Reading mutations in an antibody Fv against NsrR

The target is the HTH-type transcriptional regulator NsrR, and the binder is an antibody Fv whose heavy and light chains are marked H: and L:, each numbered sequentially.

Target sequence: MRLTLHTDYAFRILMHLTANNESLSTIDQIAKIYNISKNHLVKVVNTLVKAGFVEAIRGKGGGLRLAFKPKEINLGAVVRATEPDFALVECFLPTNSCIISPTCGLKHIFNKAISNFLKELDSYNLHDLSLNKEKIAGIAKI
Starting design: VH: QVQLVQSGAEVKKPGESVKVSCKASGYNFAKYMHHWVRQAPGQGLEWMGWILADADTEQYNEKFKGRVTITADKSTSTAYMELSSLRSEDTAVYYCARKDYFLAYWGQGTTVTVSS VL: DIQMTQSPSSLSASVGDRVTITCKASQNIYRNLAWYQQKPGKAPKLLISSISFLESGVPSRFSGSGSGTDFTLTISSLQPEDFATYFCQQMLRLIATFGQGTKVEIK

The structures here are computed models, and every verdict on binding comes from scoring those models, not from a laboratory measurement.

1. Q: The starting design is the first running best. Is its predicted binding to the target lower or higher after H:F102Y + L:Y30D? H:Phe102, in CDR-H3, lies against target Phe68. L:Tyr30, in CDR-L1, rests on target Lys50 and Ala51.
A: Lower, by prediction, so the starting design stays the running best. H:Tyr102 still reaches target Phe68, but L:Asp30 keeps only a marginal touch on target Ala51. A likely reason is that a short, charged side chain cannot cover the surface that the tyrosine ring covered. The two mutations came together, so the loss cannot be assigned to either one.

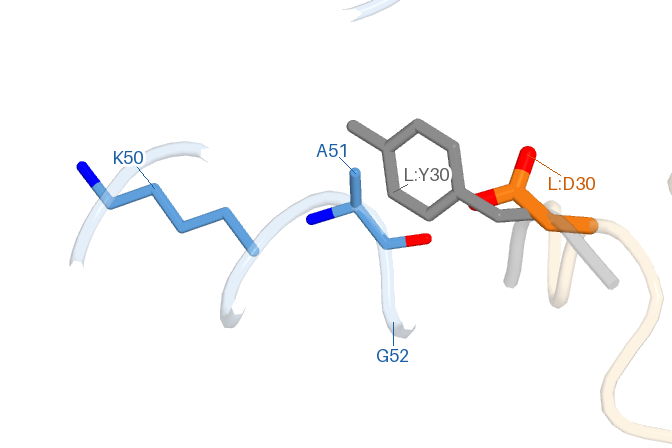
L:Y30D beside target residues Lys50, Ala51 and Gly52, with the old side chain in gray, the new one in orange and the target's residues in blue. Dashes in these pictures mark polar contacts in a single prediction; the text follows the consensus of the predictions, so the two can differ.

2. Q: Tell me if L:S50T compromises predicted binding. L:Ser50, in CDR-L2, sits against target Phe68 and Glu72.
A: It doesn't; binding is predicted to strengthen, and this candidate becomes the running best. L:Thr50 keeps both neighbours and adds a hydrogen bond to target Glu72, while L:Phe53 nearby loses its contact with target Lys71. Threonine probably suits this spot because it offers a hydroxyl for the acid and an extra methyl group for the greasy surroundings.

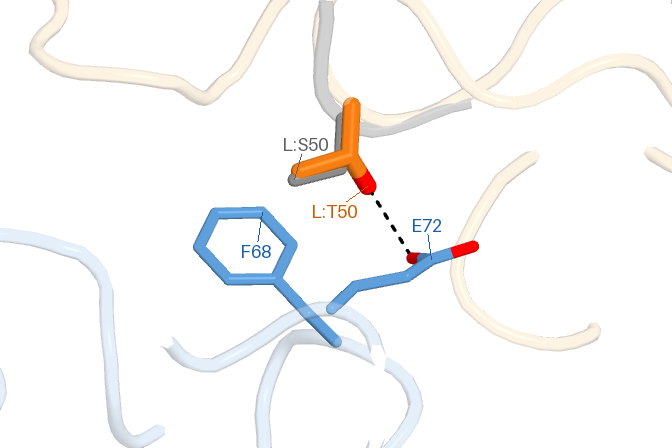
L:S50T beside target residues Phe68 and Glu72.

3. Q: For the H:A55N + H:Y101A candidate, indicate the direction of any predicted change in binding. H:Ala55, in CDR-H2, only grazes the target loop around Arg58 to Gly62 and neighbouring Ile57. H:Tyr101, in CDR-H3, spreads over target Leu66, Ala67, Phe68 and Lys69.
A: Downward: binding is predicted to deteriorate, and the running best is unchanged. H:Asn55 does gain contact with target Ile57 and a hydrogen bond to the backbone of target Gly61. H:Ala101, however, touches only target Phe68. Elsewhere, H:Thr57 loses its hydrogen bond to the backbone of target Arg58, and L:Glu55 loses its salt bridge with target Lys69. The missing tyrosine ring is a plausible cause, though the pair was never separated.

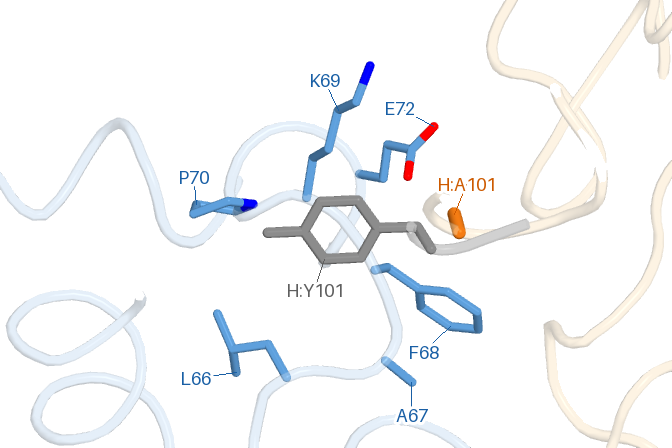
H:Y101A beside target residues Leu66, Ala67, Phe68, Lys69, Pro70 and Glu72.

4. Q: Relative to the running best, would H:K99V + L:F53N be expected to raise or lower binding to the target? H:Lys99, in CDR-H3, forms a salt bridge with target Glu55, although target Arg65, also positive, is close by. L:Phe53, in CDR-L2, lies on target Glu72.
A: Lower it, most likely, and by a large margin; the running best stands. The model does not place this candidate reliably against the target, so no new contacts can be read from it. One reasonable inference is that valine, having no charge, cannot replace the salt bridge, and that asparagine gives up the broad surface of phenylalanine. How much each contributes is unknown.

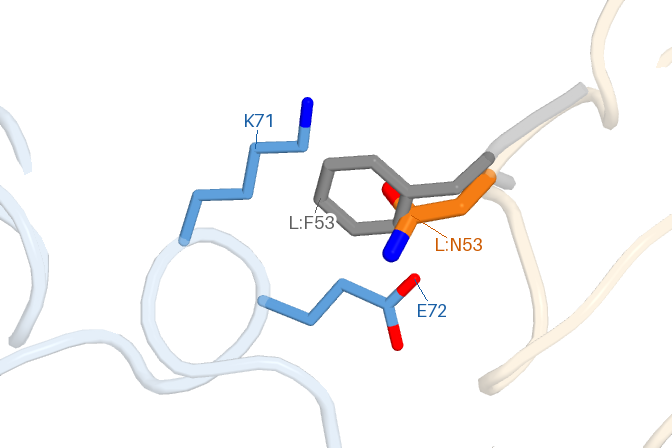
L:F53N beside target residues Lys71 and Glu72.

5. Q: Is the L:F53L candidate predicted to be a stronger binder than the running best? The same L:Phe53 is mutated again, this time alone, and its contact is still target Glu72.
A: No, it is predicted to be weaker, and the running best is kept. L:Leu53 actually meets more of the target, touching Lys69, Lys71 and Glu72. Yet L:Ser49 loses its hydrogen bond to target Glu72, and H:Phe102 comes away from target Phe68. Perhaps the flat aromatic ring supports its surroundings in a way that leucine does not. Here, gaining neighbours at one position does not mean a better interface overall.

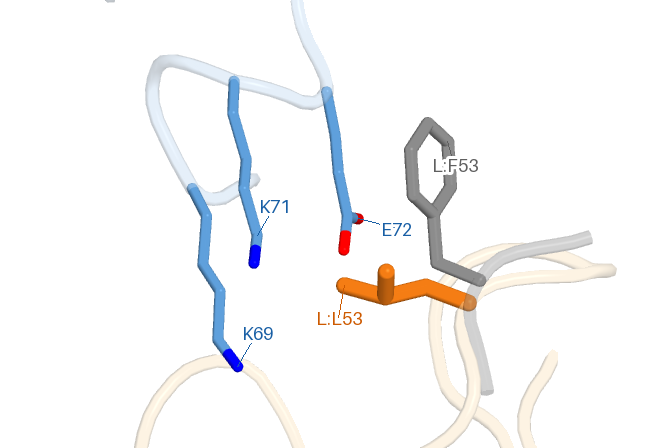
L:F53L beside target residues Lys69, Lys71 and Glu72.

6. Q: Is predicted binding to the target lower or higher after L:L94W? L:Leu94, in CDR-L3, rests against target Glu55, the same acid that pairs with H:Lys99.
A: Much lower, by prediction, so L:Leu94 remains in the running best. The model no longer settles on a dependable arrangement, which leaves no contacts to compare. Tryptophan is far bulkier than leucine, and it may simply be too large for the space beside target Glu55.

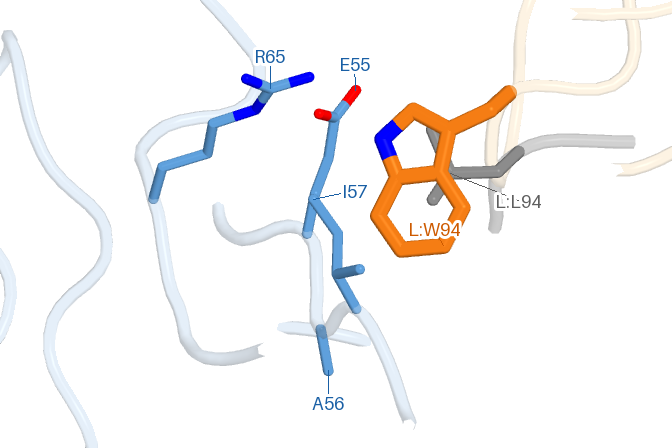
L:L94W beside target residues Glu55, Ala56, Ile57 and Arg65.

7. Q: Tell me if H:K99D compromises predicted binding. H:Lys99 holds its salt bridge with target Glu55 while lying near target Arg65, so this mutation reverses the charge between an acid and a base.
A: Yes, binding is predicted to be compromised, and the running best does not change. H:Asp99 forms a salt bridge with target Arg65 in place of the one with target Glu55. One ion pair is exchanged for another, so the number of pairs does not explain the loss. A likely cost is that target Glu55 loses its positive partner and faces another negative charge in the neighbourhood.

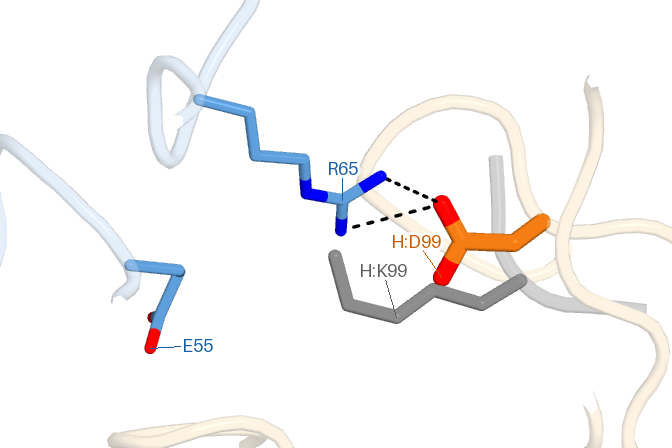
H:K99D beside target residues Glu55 and Arg65.

8. Q: For the L:N32S candidate, indicate the direction of any predicted change in binding. L:Asn32, in CDR-L1, sits against target Phe68.
A: Upward: binding is predicted to improve, and this candidate becomes the running best, carrying L:S50T and L:N32S. L:Ser32 touches the same target Phe68, so the contacts themselves do not account for the gain. It may be that the smaller side chain, without the polar amide, sits more comfortably beside an aromatic ring.

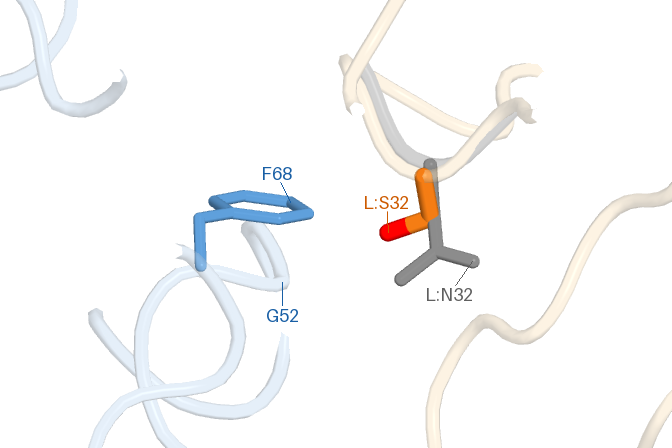
L:N32S beside target residues Gly52 and Phe68.

9. Q: Relative to the running best, would H:A55L + L:S32L be expected to raise or lower binding to the target? H:Ala55 lightly brushes target Ile57 and the loop from Arg58 to Gly62. L:Ser32 lies on target Phe68.
A: Lower it, most likely, and severely; the running best is retained. The model gives no trustworthy placement, so the new contacts are unknown. Both mutations put a larger, greasy side chain where a small one had been, and crowding is a fair guess. The result does not show which leucine is at fault, or whether both are.

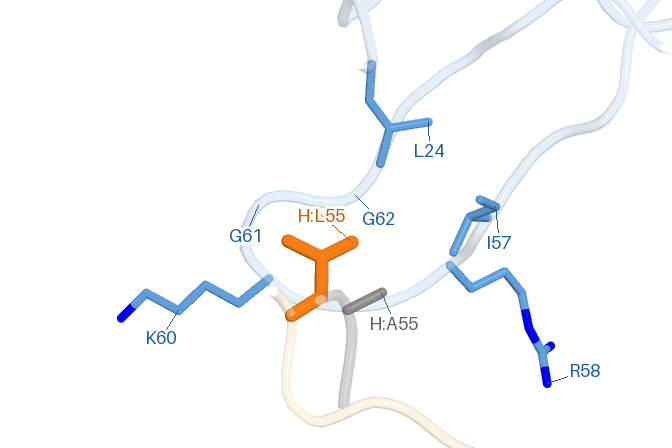
H:A55L beside target residues Leu24, Ile57, Arg58, Lys60, Gly61 and Gly62.

10. Q: Is the H:Y101W candidate predicted to be a stronger binder than the running best? H:Tyr101 covers target Leu66, Ala67, Phe68 and Lys69, and tryptophan would keep an aromatic group there.
A: No, it is predicted to be weaker, and H:Tyr101 stays. H:Trp101 touches exactly the same four target residues, so the contacts do not explain the drop. Tryptophan is larger and lacks tyrosine's hydroxyl, and either difference could matter.

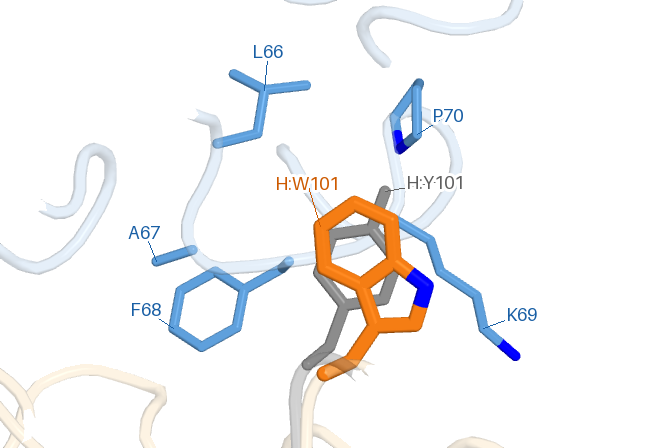
H:Y101W beside target residues Leu66, Ala67, Phe68, Lys69 and Pro70.

11. Q: Is predicted binding to the target lower or higher after L:R31L + L:S49R? L:Arg31, in CDR-L1, lies over target Phe68. L:Ser49, a framework residue beside CDR-L2, makes a hydrogen bond to target Glu72.
A: Higher, by prediction, and both mutations pass into the running best. L:Leu31 now reaches target Phe53, Phe68 and Ala77. L:Arg49 lies along target Lys69 and Glu72, despite sharing its positive charge with the lysine. The backbone of H:Glu58 also gains a hydrogen bond to target Arg58, while L:Glu55 loses its salt bridge with target Lys69. A greasy leucine among greasy neighbours is the simplest explanation, but the two mutations were not tested apart.

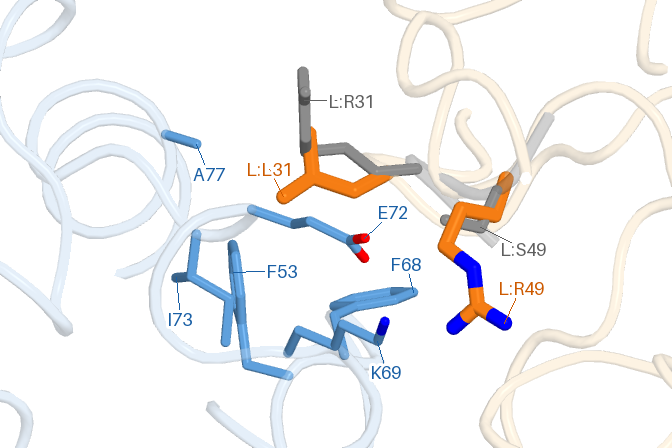
L:R31L + L:S49R beside target residues Phe53, Phe68, Lys69, Glu72, Ile73 and Ala77.

12. Q: Tell me if H:T57S compromises predicted binding. H:Thr57, in CDR-H2, lies against target Arg58 and makes a hydrogen bond to that residue's backbone.
A: No, binding is predicted to remain intact, essentially level with the running best, which is kept as it was. H:Ser57 preserves the hydrogen bond but not the wider contact with target Arg58. The hydrogen bond from the backbone of H:Glu58 and the contact between L:Arg93 and target Lys50 also disappear. The hydroxyl, which both side chains carry, is probably the feature that matters most here.

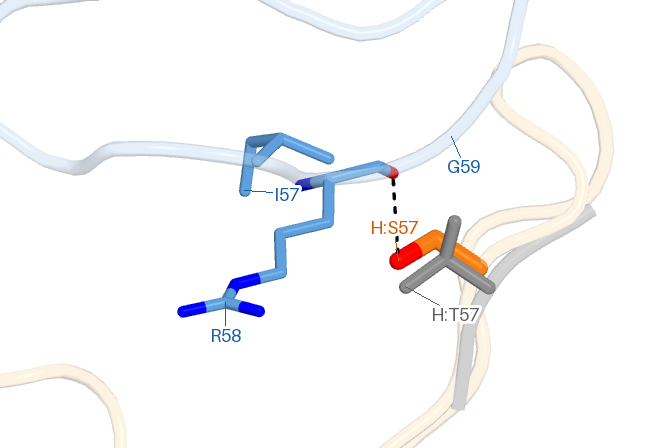
H:T57S beside target residues Ile57, Arg58 and Gly59.

13. Q: For the H:A55W + L:L31I candidate, indicate the direction of any predicted change in binding. H:Ala55 still makes only slight contact with target Ile57 and the loop from Arg58 to Gly62. L:Leu31 sits among target Phe53, Phe68 and Ala77.
A: Downward: binding is predicted to deteriorate, and the running best stays in place. H:Trp55 spreads over target Leu24, Ile57, Gly59, Lys60 and Gly62, while L:Ile31 trades target Ala77 for Ile73. In the same model, H:Thr57 loses its hydrogen bond to the backbone of target Arg58, and L:Arg93 loses its contacts with target Lys50. The bulky tryptophan may disturb its surroundings more than its new contacts repay, but the isoleucine could share the blame.

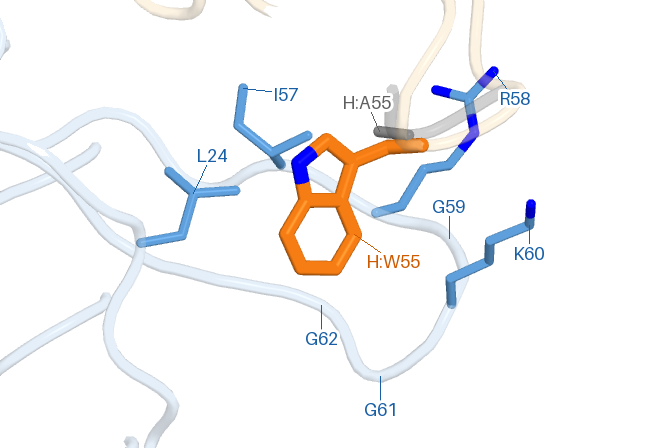
H:A55W beside target residues Leu24, Ile57, Arg58, Gly59, Lys60, Gly61 and Gly62.

14. Q: Relative to the running best, would L:Y30D + L:R93K be expected to raise or lower binding to the target? L:Tyr30 now rests on target Ala51 and Ala81. L:Arg93, in CDR-L3, lies against target Val49 and Lys50 and makes a hydrogen bond to the backbone of target Lys50.
A: Lower it, most likely, so the running best is unchanged. L:Asp30 keeps target Ala51 but not Ala81, and L:Lys93 keeps target Lys50 but loses both Val49 and the hydrogen bond. Each replacement covers less of the target, which fits the drop, though their separate shares are unknown.

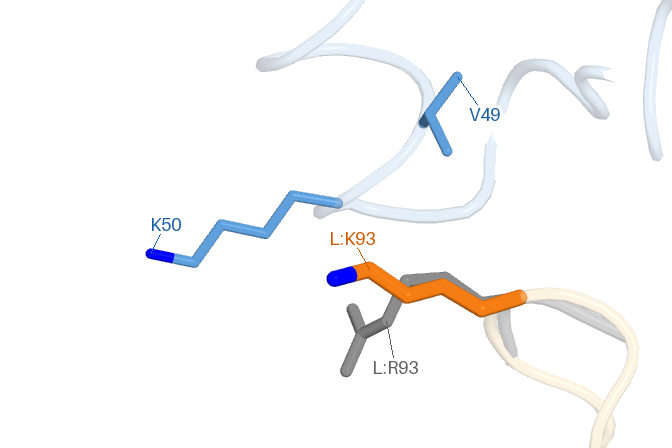
L:R93K beside target residues Val49 and Lys50.

The overall best is therefore the candidate from trial 11. It differs from the starting design by L:S50T, L:N32S, L:R31L and L:S49R, and is predicted to bind far better than that design.

Final design: VH: QVQLVQSGAEVKKPGESVKVSCKASGYNFAKYMHHWVRQAPGQGLEWMGWILADADTEQYNEKFKGRVTITADKSTSTAYMELSSLRSEDTAVYYCARKDYFLAYWGQGTTVTVSS VL: DIQMTQSPSSLSASVGDRVTITCKASQNIYLSLAWYQQKPGKAPKLLIRTISFLESGVPSRFSGSGSGTDFTLTISSLQPEDFATYFCQQMLRLIATFGQGTKVEIK

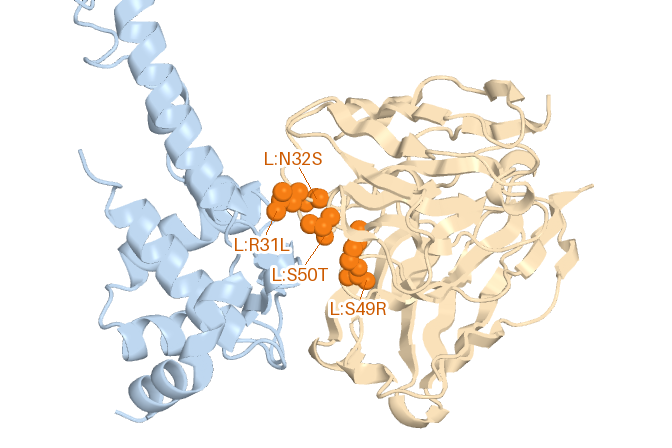
The whole final complex, with the target in pale blue, the binder in pale orange and the side chains that differ from the start shown as orange spheres.

What does this target want from a binder? The predictions favor a snug, mostly greasy surface around target Phe68, framed by a few well-placed polar contacts. At H:101 they favor tyrosine: tryptophan alone scores worse, as does alanine in a pair. H:Phe102 also lies on target Phe68, but its tyrosine variant was tested only alongside another mutation. L:32 favors a small side chain, with serine ahead of asparagine. Leucine at L:31 looks suitable, though it arrived together with L:Arg49, so neither can claim the gain alone.

Around target Glu72, threonine at L:50 is the clearest improvement, and phenylalanine at L:53 is preferred over leucine. Near target Glu55, the predictions favor a positive lysine at H:99 and a modest leucine at L:94; an acid at the first or tryptophan at the second is best avoided. At H:57, a small side chain with a hydroxyl is enough, since serine and threonine score alike.

Other lessons are less certain. Asparagine, leucine and tryptophan at H:55 all appeared in weaker candidates, but always with a second mutation, so keeping alanine is the cautious choice. The same caution favors tyrosine over aspartate at L:30 and arginine over lysine at L:93. Above all, extra contacts at one position are a poor guide if they cost the interface its established contacts elsewhere.